The starting design is a 65-residue minibinder set against the DsbD N-terminal domain-containing thiol:disulfide interchange protein of Enhygromyxa salina. All structures and changes in binding described here are computed predictions, unconfirmed by measurement.

Target sequence: MAGPKHWRAGAVLLGLAIGLGGAQLETAHAEGDVDEPITAQVRALPVPTLAPGQTSELSLVLLEAPERELPLLTRVQPSELALVENRLGWSAVVDPLAVQPRLRVPIKAPAVPGSYEVRASVDYFVCSEQWCRAKHGELRWTLVVAEPVSL

Starting binder: MTKKEAIEEIRKEKKKKEPFSKKDKNGFTQLNKKAIKYLFRIMKKKSKGPQTIEDLIEALKEIRQ

Co-folded model of the target and the binder:
Amino acid sequence: MAGPKHWRAGAVLLGLAIGLGGAQLETAHAEGDVDEPITAQVRALPVPTLAPGQTSELSLVLLEAPERELPLLTRVQPSELALVENRLGWSAVVDPLAVQPRLRVPIKAPAVPGSYEVRASVDYFVCSEQWCRAKHGELRWTLVVAEPVSL
Amino acid sequence: MTKKEAIEEIRKEKKKKEPFSKKDKNGFTQLNKKAIKYLFRIMKKKSKGPQTIEDLIEALKEIRQ
């Protein structure tokens, strides 16, 4: 029966490929990253097309329930959008008790039509009874600014 | 509370009998829930707003060793 511990062929081939190309890519970060936060589970919601200068908001959803007694921080990178705040905490969360909370980032669209990208990071904690994990994630929104159709 | 002050409070917590942190079997750090809730509470008393949160996160990065 082949069920013996003969996974070696796949592992050898993967190891060789990783050793030549993958080692360069993986070992570039090998690593001070032993202590990095675990990747956050977040999703950027699609942004509707905005009119120039339109007041609106970006939204993200946390796909897990962060520990509410611990910090939540969204940091928005500099961009061409006008922001009310570029550091957003729990007060930007619509319903902190939700199973998958939504966070709002107030924005104002640029004056010039075009395609824009907004990048952000999110930091939060999830906890068991005694232990917590720090979570960190990166996300982006793509938004389109277009003149309203004139009638 | 400043980031420097947060680091000093973390060092005090690390001297206590209960561990401040541990590694799981995959090498990721787990933080003592009671300790970091305490640290966050004292930081809020001394500082307000998103800067306090950012300072704690950065201090925790420096102490994870």

The binder's second strand lies along the target's Trp131, Cys132 and Arg133, with a backbone hydrogen bond from binder Leu31 to Cys132. Its second and third helices cover a nonpolar patch made of the target's Leu70, Pro71, Leu73 and Phe125. Salt bridges around the edge reach the target's Asp35, Glu67, Glu69, Arg75, Arg87 and Arg133. Each mutant carries substitutions in the binder and is compared with the running best, initially this design.

What happens with Leu31→Thr and Ile53→Leu?

Prediction: The mutant ranks far lower and has no reliable pose. Leu31 packs against the target's Phe125, while Ile53, in the third helix, rests on its Pro71 and Leu73. Threonine is smaller and more polar, and leucine branches differently from isoleucine, so either could disturb the nonpolar fit. The starting design stays.

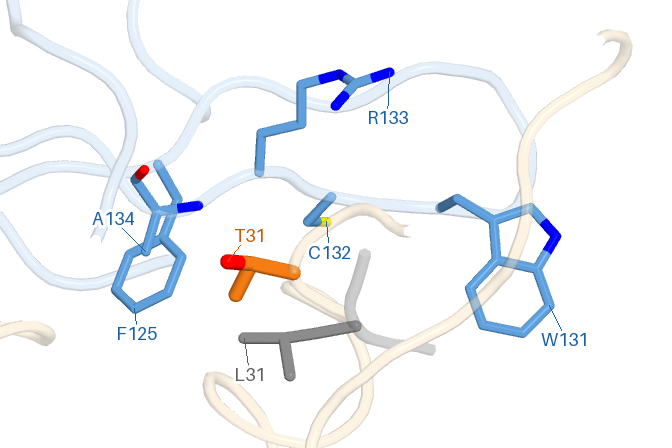
Leu31→Thr near the target's Phe125 and Cys132, with the old side chain gray, the new one orange and target residues blue. Only one of the repeated predictions is pictured each time, with dashes for its possible hydrogen bonds; the text counts only contacts that most of the models share.

How do Pro19→Leu and Phe40→Ala fare?

Prediction: This pair ranks lower and is dropped. In a binder loop, Pro19 packs on the target's Trp131, which leucine only grazes. In the second helix, Phe40 covers the target's Glu69, Leu70 and Pro71, whereas alanine hardly reaches the last two. Salt bridges to the target's Asp35 and Glu67 also go. New contacts with its Trp131 and Cys132 apparently fail to make up the loss.

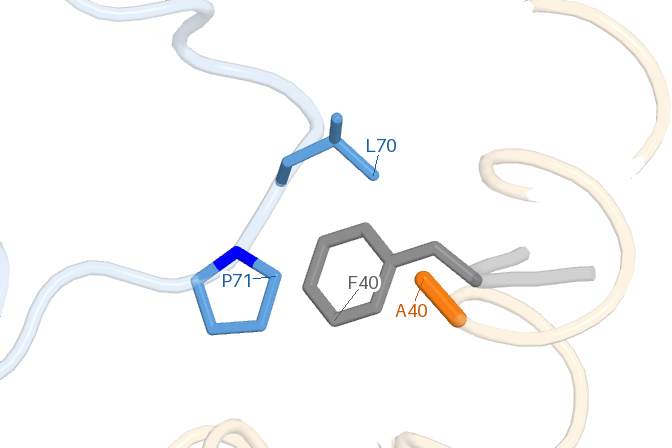
Phe40→Ala beside the target's Leu70 and Pro71.

What about Asn32→Trp with Arg64→Met?

Prediction: The design ranks far lower, without a dependable pose, and is set aside. Asn32, on the second strand, only brushes the target's Gln130 and Trp131. Arg64, in the third helix, packs on the target's Asp35 and Pro37 and hydrogen-bonds to the Asp35 backbone. Methionine cannot donate that bond, and tryptophan may crowd the strand, but their effects cannot be separated.

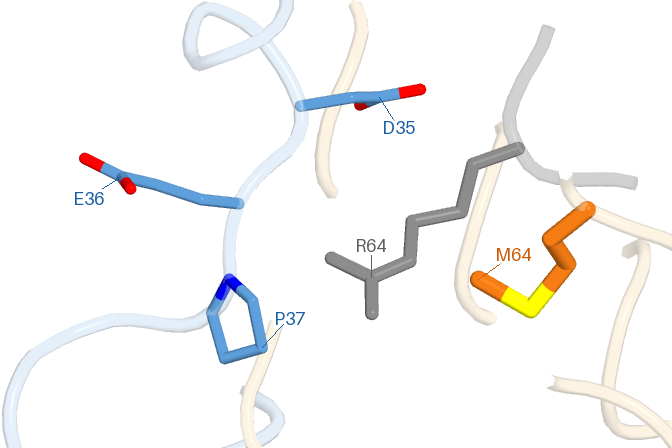
Arg64→Met laid onto the earlier pose, by the target's Asp35, Glu36 and Pro37.

Where do Leu31→Trp and Phe40→Trp leave the design?

Prediction: It ranks higher and becomes the running best, carrying both tryptophans forward. Trp31 keeps the backbone bond to the target's Cys132 but gives up leucine's packing on Phe125. Trp40 stays on the target's Leu70 and Pro71 and leaves Glu69. As the pose shifts, binder Ile53 gains the target's Asp123 and Tyr124, while binder Glu54 and Ile57 lose packing on its Leu73. The larger rings may seat the helices better, though neither can be credited alone.

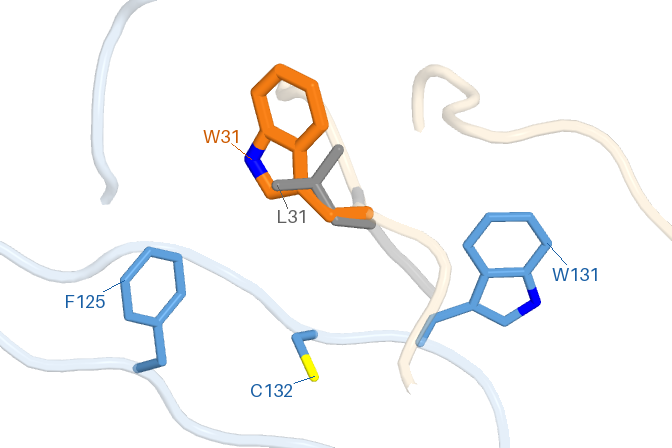
Leu31→Trp near the target's Phe125, Trp131 and Cys132.

What comes of Lys3→Thr and Lys4→Ser?

Prediction: The mutant ranks about level, so the running best stands. Both positions lie in the first helix and make no lasting contact with the target before or after. Binder Asp24 loses its packing on the target's Arg133, but removing these two positive charges seems to matter little.

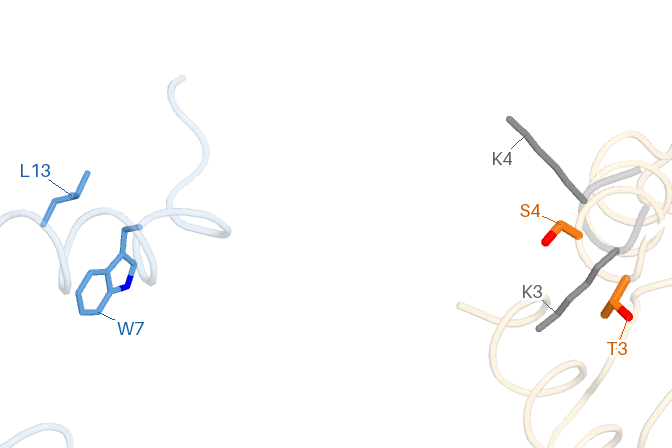
Lys3→Thr and Lys4→Ser, with the target's Trp7 and Leu13.

And Arg11→Asp together with Asn26→His?

Prediction: The ranking is essentially unchanged, and neither is kept. Position 11 is in the first helix and position 26 in a loop. Neither old nor new side chains touch the target steadily, which probably explains why even a charge reversal is tolerated.

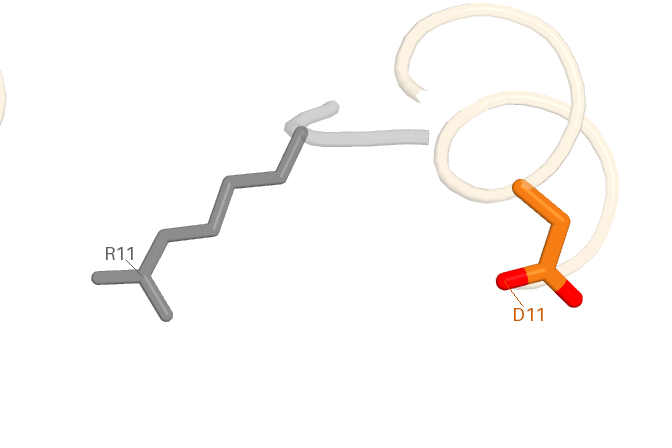
Arg11→Asp, with no target residue close enough to be drawn.

What follows from Lys23→Glu and Ile63→Val?

Prediction: They rank far lower, yield no trustworthy pose and are discarded. In the running best, Lys23 on the first strand just skims the target's Val34, and Ile63 in the third helix has no stable target contact. Such sparse contacts do not explain the fall. Glutamate might be repelled by the target's nearby Asp35, or valine might loosen the binder's own packing.

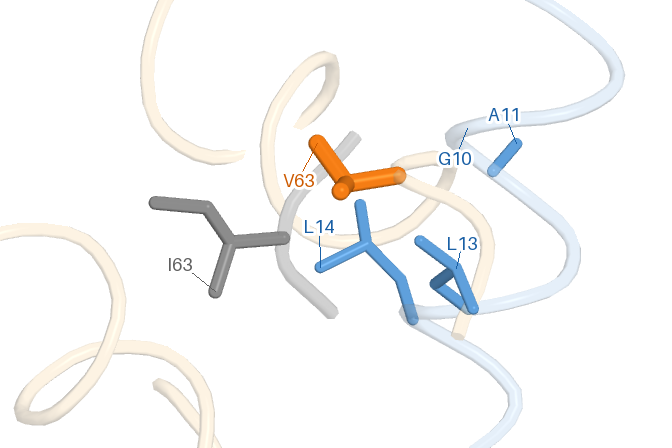
Ile63→Val laid onto the earlier pose, with the target's Ala11, Leu13 and Leu14.

How does the binder respond to Asp24→Glu and Asn32→Leu?

Prediction: It ranks far lower, with no credible pose, so the running best remains. Asp24, on the first strand, packs against the target's Arg133 and forms a salt bridge with it. Glutamate keeps the charge but adds a carbon, which could misplace the acid group. Leucine, meanwhile, removes the polar amide of Asn32 at the edge of the target's Gln130 and Trp131.

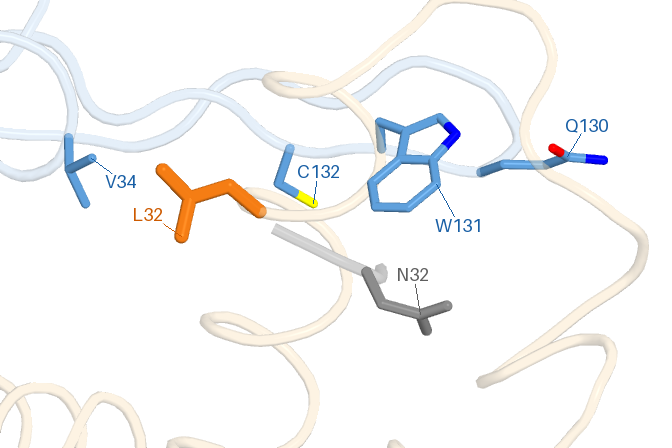
Asn32→Leu laid onto the earlier pose, near the target's Gln130, Trp131 and Cys132.

What is the effect of Ile7→Leu plus Asn32→Phe?

Prediction: The mutant ranks far lower, cannot be placed with confidence and is dropped. Ile7, in the first helix, has no regular target contact, and Asn32 has only faint ones. Contacts leave this result unexplained. Since Asn32 sits where the second strand meets the second helix, its small polar side chain may help shape that junction.

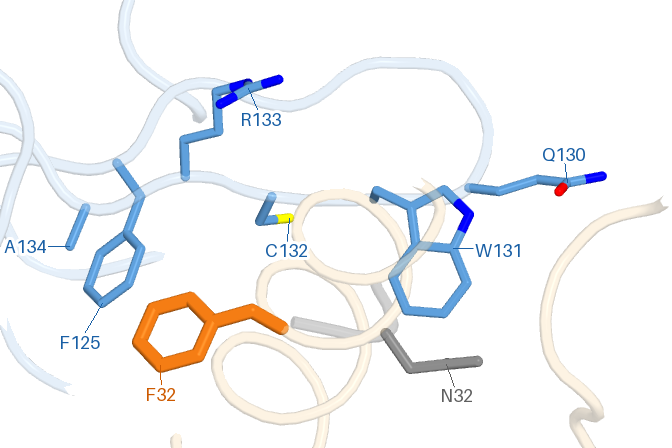
Asn32→Phe laid onto the earlier pose, near the target's Phe125, Gln130 and Trp131.

How do Gln30→Met and Ile53→Asp compare?

Prediction: They rank about the same as the running best and are not carried forward. On the second strand, Met30 packs on the target's Trp131 and Arg133 just as glutamine does. Ile53 spans the target's Pro71, Leu73 and Asp123 through Phe125, whereas aspartate keeps only Pro71 and adds a hydrogen bond to the Leu72 backbone. The pose moves, bringing binder Pro50 onto the target's Arg87 and Leu88 and taking binder Leu56 off Phe125. The new contacts may offset the lost nonpolar ones.

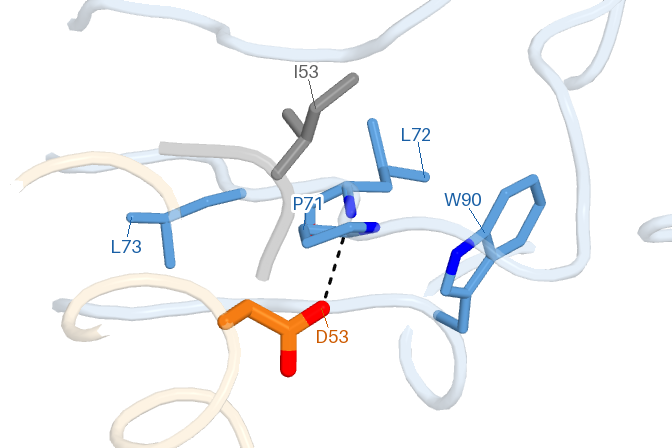
Ile53→Asp beside the target's Pro71, Leu72 and Leu73.

What if Asp24→Glu is paired with Lys33→Ser?

Prediction: The pair ranks far lower, lacks a reliable pose and is left behind. Lys33, at the start of the second helix, packs on the target's Cys127, Gln130 and Cys132 and hydrogen-bonds to the backbones of Ser128 and Gln130. Serine could keep a backbone-to-backbone bond but is too short to replace lysine's reach. Glu24 may again upset the salt bridge to the target's Arg133, so the cause remains uncertain.

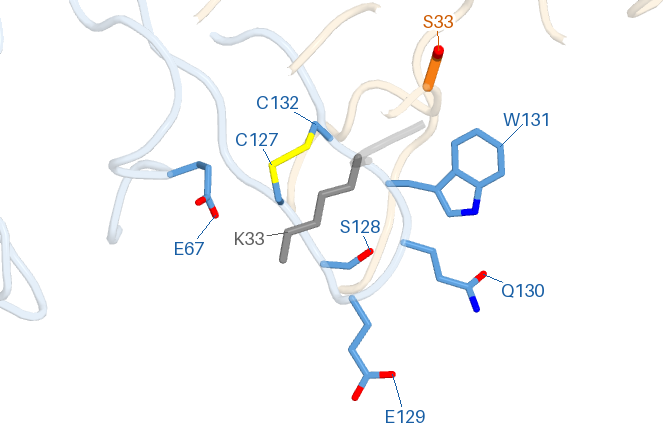
Lys33→Ser laid onto the earlier pose, by the target's Cys127, Ser128, Gln130 and Cys132.

What do Lys22→Arg and Leu56→Phe do?

Prediction: This mutant ranks higher, and both substitutions join the running best. On the first strand, Arg22 packs on the target's Trp131 as lysine did, with a flat charged group that suits an aromatic ring. In the third helix, Phe56 retains leucine's contacts with the target's Pro71 and Phe125 and adds Leu70. The pose adjusts, shedding some packing on the target's Arg133 and Tyr124. Fuller coverage of the nonpolar patch is a plausible reason for the gain, although arginine may contribute.

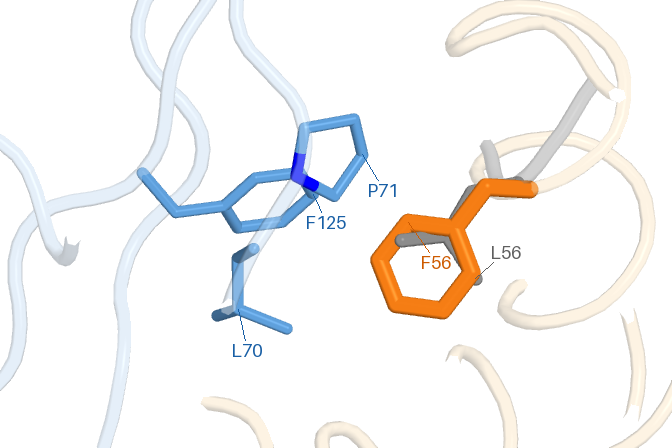
Leu56→Phe against the target's Leu70, Pro71 and Phe125.

Where do Ile10→Val and Gln30→Glu land?

Prediction: They rank far lower and are not kept. Position 10, in the first helix, stays clear of the target with either residue. Gln30 packs on the target's Trp131 and Arg133, but glutamate holds neither, and in the shifted pose binder Ile53 loses the target's Phe125. Since methionine preserves the glutamine's contacts, this site may prefer an uncharged side chain despite the neighboring arginine.

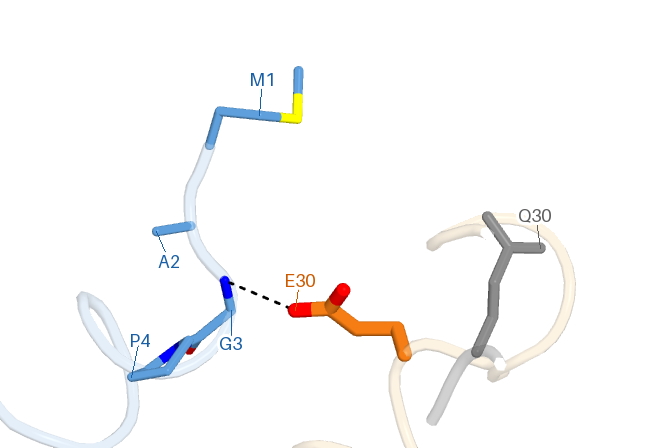
Gln30→Glu, with the target's Met1, Ala2, Gly3 and Pro4.

What happens with Phe28→Asn and Asn32→Ile?

Prediction: The design ranks lower, leaving the running best in place. On the second strand, Asn28 still contacts the target's Ile38, though it offers much less nonpolar surface than phenylalanine. Ile32 packs on the target's Trp131, which asparagine only brushed, and the pose shifts. That added contact may be outweighed by losing the ring or by strain at the strand's end.

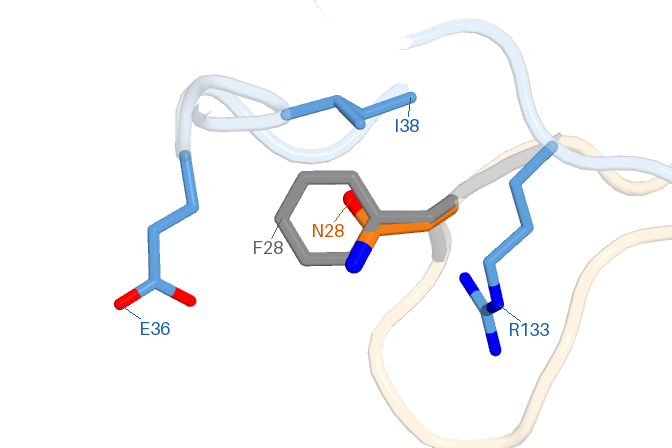
Phe28→Asn near the target's Glu36, Ile38 and Arg133.

How does Gln30→Glu fare alongside Asn32→Ile?

Prediction: The combination ranks far lower, has no dependable pose and is discarded. It changes both neighbors of binder Trp31, which bonds to the target's Cys132. Gln30 normally rests on the target's Trp131 and Arg133, with Asn32 at the fringe. Both Glu30 mutants fall steeply, while Ile32 with another partner falls less, which casts suspicion on the glutamate without isolating it.

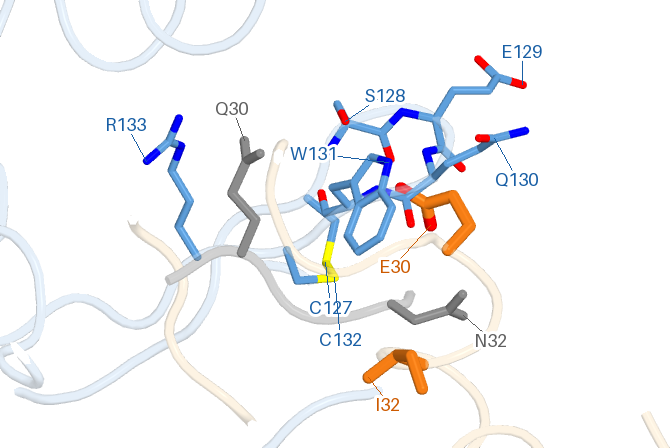
Gln30→Glu and Asn32→Ile laid onto the earlier pose, along the target's Gln130, Trp131, Cys132 and Arg133.

What about Pro19→Gly with Phe28→Asn?

Prediction: This mutant ranks lower and is not adopted. Glycine scarcely meets the target's Trp131, where proline packed, and Asn28 trades firm contact with the target's Ile38 for glancing ones around it. The pose shifts toward the target's Arg87 and Leu73, while binder Ile53 loses its hold on Asp123 and Phe125 and binder Phe56 on Leu70. Removing both rings probably weakens the supports on this side of the interface.

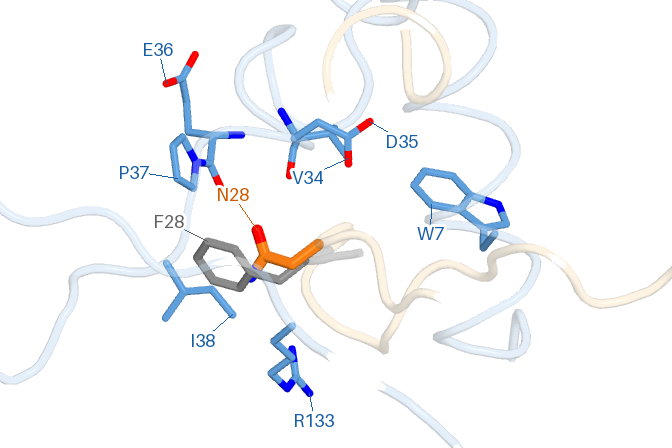
Phe28→Asn near the target's Val34, Asp35, Glu36, Ile38 and Arg133.

The best design overall carries Lys22→Arg, Leu31→Trp, Phe40→Trp and Leu56→Phe. It ranks far higher than the start, and its interface is predicted with confidence.

Final binder: MTKKEAIEEIRKEKKKKEPFSRKDKNGFTQWNKKAIKYLWRIMKKKSKGPQTIEDFIEALKEIRQ

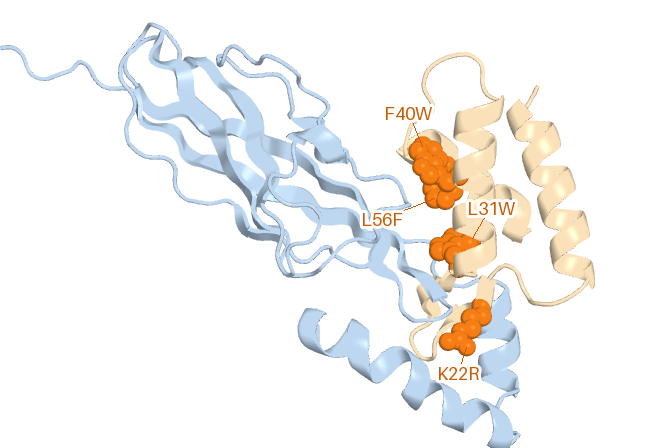
The final complex, with the target pale blue, the binder pale orange and side chains that differ from the start as orange spheres.

What does this target want from a binder?

The predictions favor generous nonpolar coverage of the target's Leu70, Pro71 and Phe125, supplied by binder Ile36, Trp40, Ile53, Phe56 and Leu60. Aromatic rings at 40 and 56 appear in the higher-ranking designs, while position 53 can also accommodate an aspartate that bonds to the target's backbone.

Along the target's strand, they favor Trp31 with its backbone bond to Cys132, a long uncharged side chain at 30, and Lys33 reaching the loop at Ser128 and Gln130. Binder Pro19 and Arg22 pack on the target's Trp131, and Phe28 covers its Ile38. Complementary charges line the rim: binder Asp24 meets the target's Arg133, Lys37 its Glu67 and Glu69, Glu54 its Arg75 and Arg87, and Arg64 its Asp35.

The predictions argue against glutamate at binder positions 23, 24 and 30, bulky nonpolar replacements for Asn32, and giving up Pro19, Phe28, Lys33, Arg64 or the ring at 40. Because every substitution is tested with a partner, these cautions are inferences, strongest where a pattern recurs. Positions 3, 4, 11 and 26 appear tolerant, but having little target contact does not by itself make a residue safe to change.